User: The target is a Type VI secretion protein from Marinobacter.

Target sequence: MKKALLLCAVFAQNACASADRPSTPTYPPETIFKNYALSTCLADAFEDAELRKDASATAAGFLEFGTGPIEAYTEATLMGREFLKKKYHGKAPVEFNTKKCIDFYHSEELDRLVERYITN

Starting minibinder: MIEFKNGKIIINTDGMSVEEINKILDEGFELAKKNTKEGPVVIEVISKDPSFKVASPLSDDPELFEFQLKRMKKRIEKFKKYLEKKEKQ

Predicted complex (target, then binder):
């Protein structure tokens, strides 16, 4: 068996794997859950109806692909609301609700929900 | 069948006709509306054969609740139309 034939097979396989894959990202289950949590936090953070509807529709999309018990998703929403109650201080005359939701996404509290409901 | 526990509503439509689906959805969405008065809930409408799933958070804010419900109903209407075509065959 010639070594050149083996190299051609490897290159063809790698090229097919990388060339025509869909650009749509795939997320692991933990990220889907945290994206849901972020989306419902943002839906609660805004007063503008179109922003709320956008964030809510985004959350529904992640929920449909989510794993774990459905109760976990209600807990995530309520926890995000607790983050929105925090007082943030800065020079700008805003409440920084977007930052609160981003901080929630990265929080140990949300990671504990992931460990409890999503990962074994 | 409708399962409800701790802010979670699952409506299983498996094996149901369109008429039966309409009836169980009326019941399930009324249950959801009542329960969102106490806080947000999540809802899931499913079928195994044929396969179908739609899910949504349901807000305790009435305007957002109506948007969420309307979005789910549009998805379910497409499923019901599929079932009607299958029944004519």
């Amino acid at each position: 068996m010639k070594k050149a034939l083996l190299l051609c097979a490897v290159f063809a396989q790698n090229a097919c794997a990388s060339a025509d894959r869909p650009s749509t990202p795939t997320y692991p289950p933990e990220t889907i859950f945290k994206n849901y949590a972020l989306s419902t936090c943002l839906a609660d953070a805004f007063e503008d109806a179109e922003l709320r509807k956008d964030a809510s529709a985004t959350a529904a999309g992640f929920l449909e692909f989510g794993t774990g018990p459905i109760e976990a998703y209600t807990e995530a929403t309520l926890m995000g609301r607790e983050f929105l109650k925090k007082k943030y201080h800065g020079k700008a005359p805003v409440e920084f609700n977007t930052k609160k939701c981003i901080d929630f996404y990265h929080s140990e509290e949300l990671d504990r929900l992931v460990e409890r409901y999503i990962t074994n | 069948m409708i399962e409800f526990k701790n802010g979670k509503i699952i409506i299983n439509t498996d094996g149901m006709s369109v008429e039966e689906i309409n009836k169980i959805l009326d019941e399930g969405f009324e249950l959801a509306k009542k329960n969102t008065k106490e806080g947000p809930v999540v809802i899931e409408v499913i079928s195994k054969d044929p396969s179908f799933k739609v899910a949504s958070p349901l807000s305790d804010d009435p305007e957002l609740f109506e948007f969420q419900l309307k979005r789910m109903k549009k998805r379910i209407e497409k499923f019901k139309k599929y079932l009607e075509k299958k029944e004519k065959q």

Reply: All structures and binding outcomes here are computational predictions, and none has been measured.

User: Binder Arg71, in helix 2, rests against target Ala57. What does R71F do?

Reply: It is predicted to weaken binding. The ring still meets Ala57, so the contacts leave the decline unexplained.

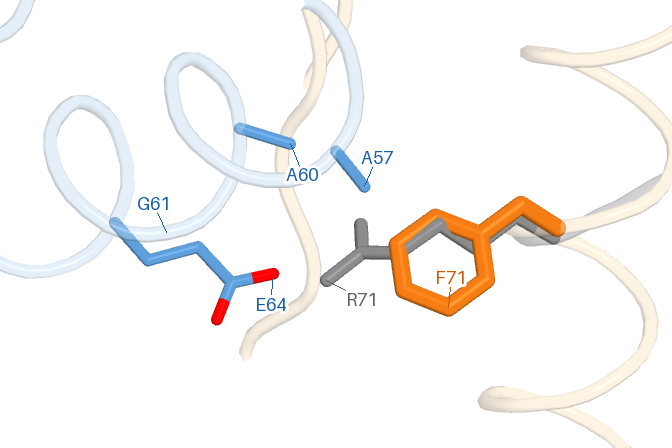
R71F near target Ala57 and Glu64, with the old side chain gray, the new one orange and target residues blue. The close-ups each come from a single predicted structure, whose polar contacts are dashed; the text follows the consensus of the predictions, so the two can differ.

User: In binder strand 4, Val54 only grazes target Glu64. What about V54I?

Reply: The modelled interface is essentially unchanged, and the starting design stays the running best. Isoleucine also just brushes Glu64, so its extra carbon probably has little to engage.

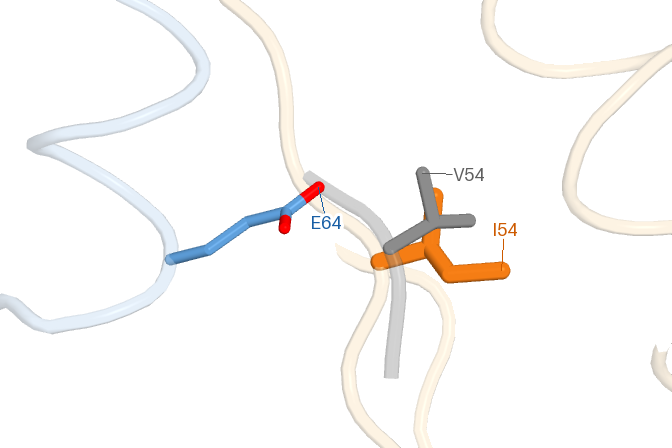
V54I beside target Glu64.

User: Binder Phe67, in helix 2, lies against target Lys53 and Ala57. How does F67L fare?

Reply: The modelled interface deteriorates. Leucine keeps Lys53 but loses Ala57, suggesting that it cannot span the surface the ring covers.

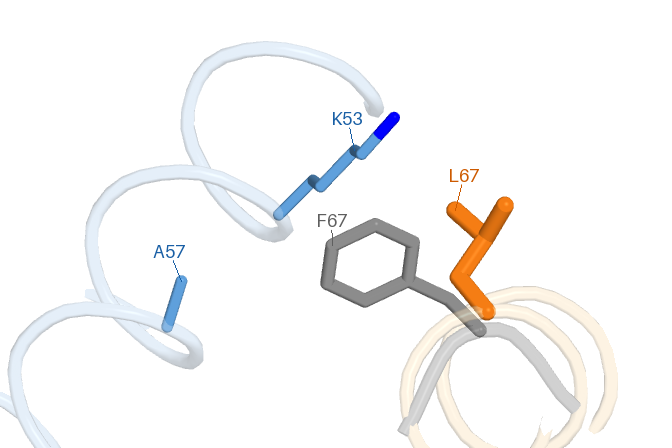
F67L with target Lys53 and Ala57.

User: N6K changes a binder loop residue with no steady target contact. What happens?

Reply: This mutation is predicted to strengthen binding, and the variant becomes the running best. Lys6 only skims target Glu71, though their opposite charges may help. So may new packing elsewhere, including binder Ile10 against target Ile70, although some other contacts are lost.

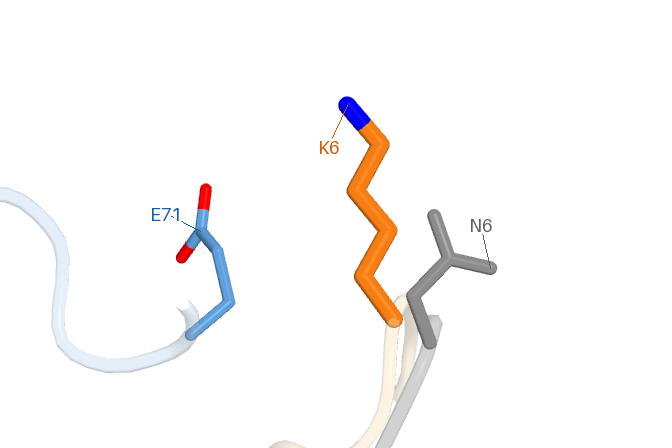
N6K near target Glu71, with the old binder laid onto the new pose.

User: Binder Leu64, in helix 2, nestles against target Arg52, Lys53 and Ser56. What comes of L64V?

Reply: Predicted binding weakens. Valine reaches only Arg52, and binder Asp60 loses its salt bridge to target Arg81. The shorter side chain probably covers too little of this target helix.

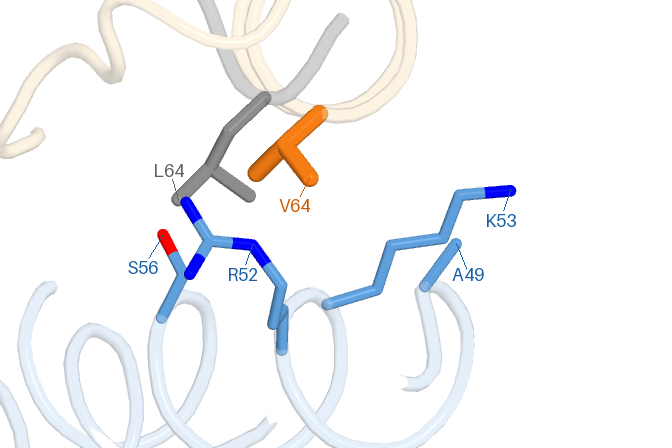
L64V with target Arg52, Lys53 and Ser56.

User: Asp61, in a binder loop, forms a salt bridge with target Arg52. What does D61R do?

Reply: The modelled interface deteriorates sharply, and the binder adopts a different pose. Arg61 hydrogen-bonds to target Thr40 and pairs with target Asp44, but sits close to the target's Arg52 and Arg81. Trading an attraction for like-charge repulsion likely outweighs the new bonds.

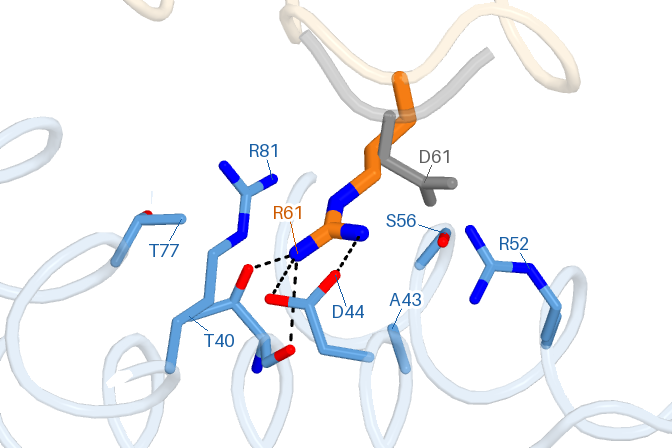
D61R with target Thr40, Asp44, Arg52 and Arg81, the old binder laid onto the new pose.

User: Binder Val42, in strand 3, sits among target Leu63, Ile70, Tyr73 and Thr74. And V42K?

Reply: It is predicted to weaken binding greatly. No reliable pose emerges, so there are no new contacts to read. A long, charged side chain is presumably hard to bury in this largely hydrophobic patch.

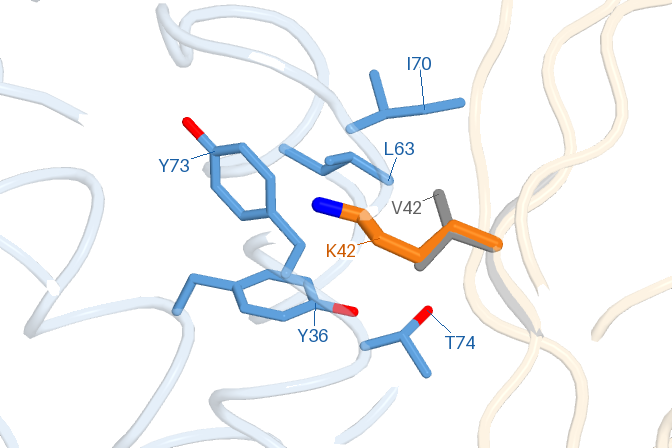
V42K laid onto the earlier design's pose, with target Leu63, Ile70, Tyr73 and Thr74.

User: Phe4, in binder strand 1, makes no lasting contact with the target. How does F4V turn out?

Reply: The modelled interface improves, so F4V joins N6K in the running best. Valine makes no lasting contact either. It might suit the binder's own strand better, but the contacts offer no explanation.

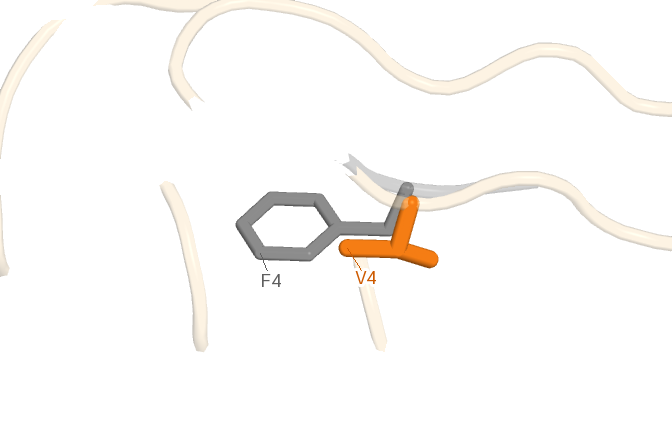
F4V, with no target residue close enough to be drawn.

User: Binder Gly39 is a loop residue without a stable target contact. What about G39T?

Reply: Binding is expected to weaken. Threonine just brushes target Leu78, while binder Val42 loses a backbone hydrogen bond to target Thr74, and binder Asp60 its salt bridge to target Arg81. The loop may need glycine's backbone freedom.

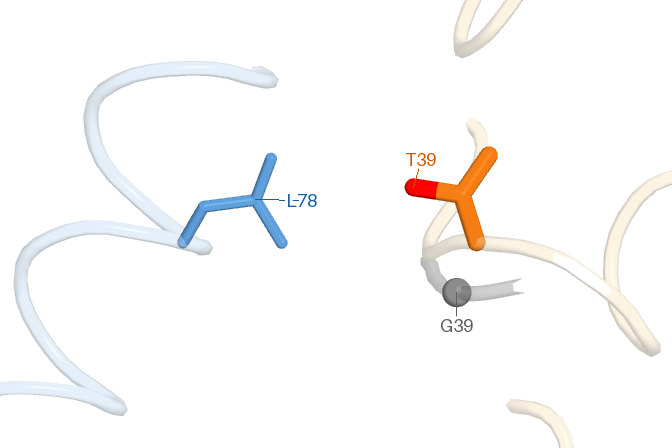
G39T beside target Leu78.

User: Binder Ala55, in strand 4, tucks against target Leu63. What follows from A55Y?

Reply: The modelled interface deteriorates. Tyrosine keeps Leu63 and reaches target Ile70, but the binder's Ile10 and Glu44 both lose touch with Ile70. The bulky ring may crowd them out.

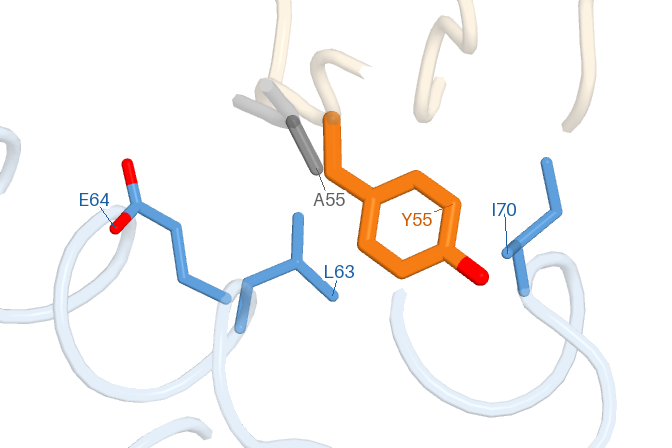
A55Y with target Leu63, Glu64 and Ile70.

User: Binder Arg75, in helix 2, makes a salt bridge with target Glu64. What does R75H change?

Reply: Predicted binding holds about level, and the running best stays. Histidine only grazes Glu64, which suggests that the salt bridge contributes little.

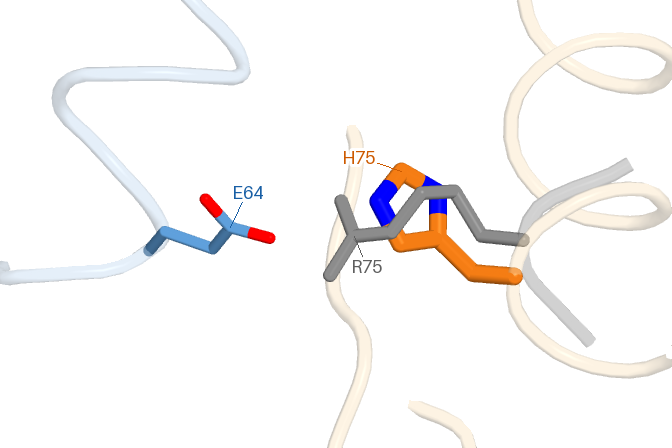
R75H beside target Glu64.

User: Back to binder Phe67, against target Lys53 and Ala57. How does F67I do?

Reply: It is predicted to weaken binding. Like leucine, isoleucine keeps Lys53 and misses Ala57, and binder Leu64 also slips off target Lys53 and Ser56. The ring's reach seems to matter beyond hydrophobicity alone.

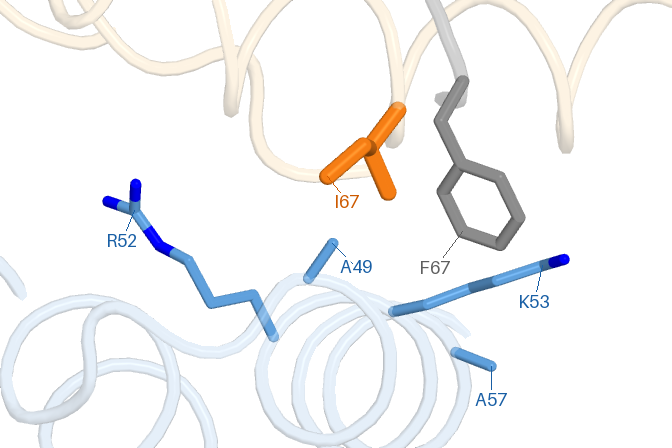
F67I with target Lys53 and Ala57.

User: What if binder Asp61, the salt-bridge partner of target Arg52, undergoes D61W?

Reply: The modelled interface deteriorates severely, with no trustworthy pose. Tryptophan and arginine both remove the negative charge and add bulk, so this site probably favors a small acidic residue.

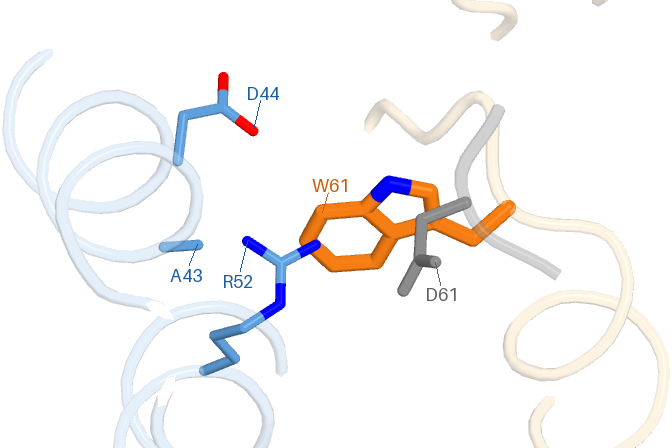
D61W laid onto the earlier design's pose, with target Ala43, Asp44 and Arg52.

User: And L64D, where the binder's leucine meets target Arg52, Lys53 and Ser56?

Reply: Predicted binding becomes much weaker. Aspartate hydrogen-bonds to Ser56 but loses the packing and forms no salt bridge with either basic neighbor. As with valine, the likely problem is lost nonpolar cover, since arginine and lysine offer long carbon stems as well as charge.

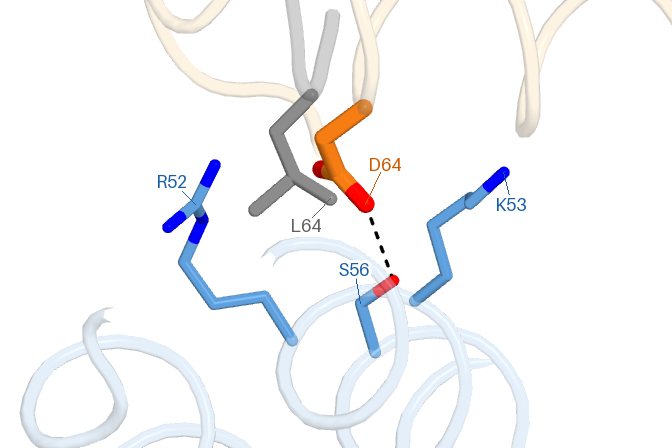
L64D with target Arg52, Lys53 and Ser56.

User: Binder Lys8, in strand 2, leans on target Ile70 and Glu71 and forms a salt bridge with the latter. What does K8D do?

Reply: The mutation is predicted to strengthen binding and is carried into the running best. Asp8 gives up the salt bridge, keeps Ile70 and hydrogen-bonds to target Thr74, which loses its backbone hydrogen bonds with binder Gly7 and Val42. Binder Lys53 gains hydrogen bonds to the backbone of target Leu63 and Gly66. This rearranged network may be worth more than the ion pair.

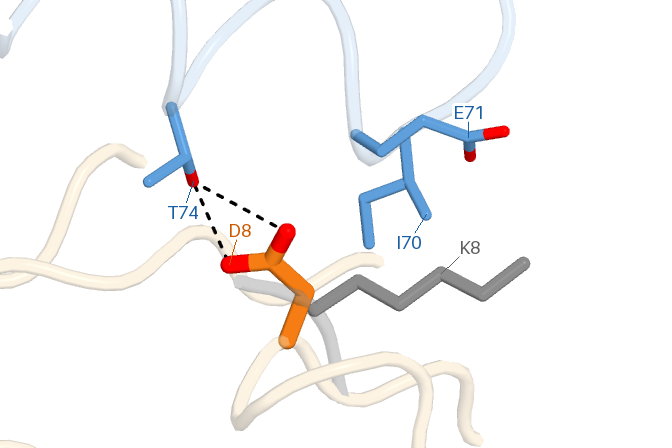
K8D with target Ile70, Glu71 and Thr74.

User: Pro62, in binder helix 2, has no steady target contact. What about P62K?

Reply: The modelled interface stays about the same, and the mutation is not kept. Lysine finds no steady partner either, which probably explains the indifference.

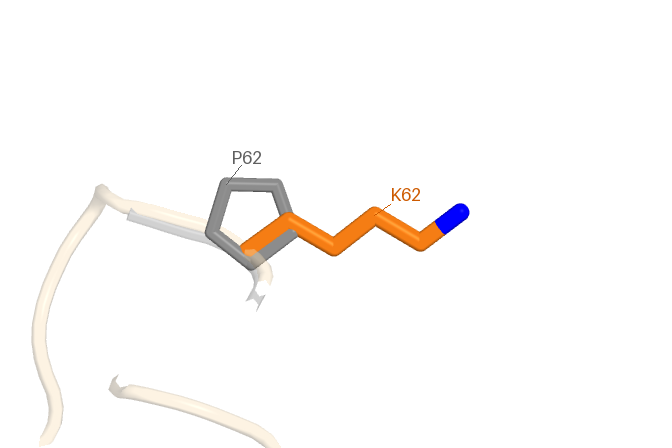
P62K, with no target residue near enough to be drawn.

User: Which design is best overall?

Reply: The one combining F4V, N6K and K8D, predicted to bind far more strongly than the start, with a confidently modelled interface.

Final sequence: MIEVKKGDIIINTDGMSVEEINKILDEGFELAKKNTKEGPVVIEVISKDPSFKVASPLSDDPELFEFQLKRMKKRIEKFKKYLEKKEKQ

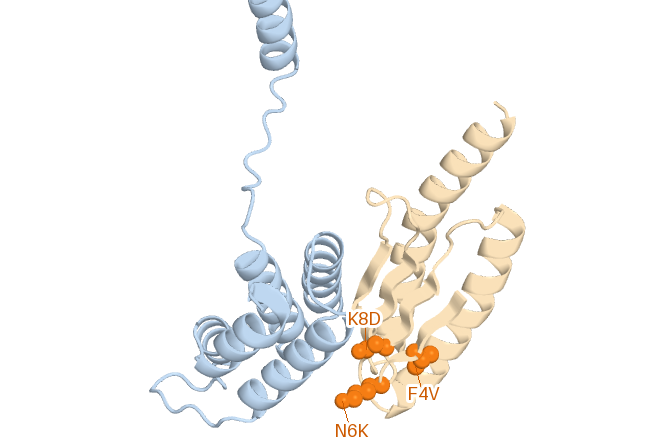
The final complex, with the target pale blue, the binder pale orange and side chains that differ from the start as orange spheres.

User: What does this target want from a binder?

Reply: The predictions favor compact, nonpolar side chains against target Leu63, Ile70 and Tyr73, supplied by binder Val42 and Ala55. The target helix bearing Arg52, Lys53, Ser56 and Ala57 prefers broader hydrophobic cover, from binder Leu64 and Phe67. Binder Asp61 appears essential opposite target Arg52, and binder Asp8 suits target Thr74.

Elsewhere on the binder, the models favor Val4, Lys6, Gly39 and Arg71, for less clear reasons, and tolerate the changes tried at 54, 62 and 75. They argue against lysine at 42, a bulky ring at 55, smaller side chains at 64 or 67, and large or positive residues at 61.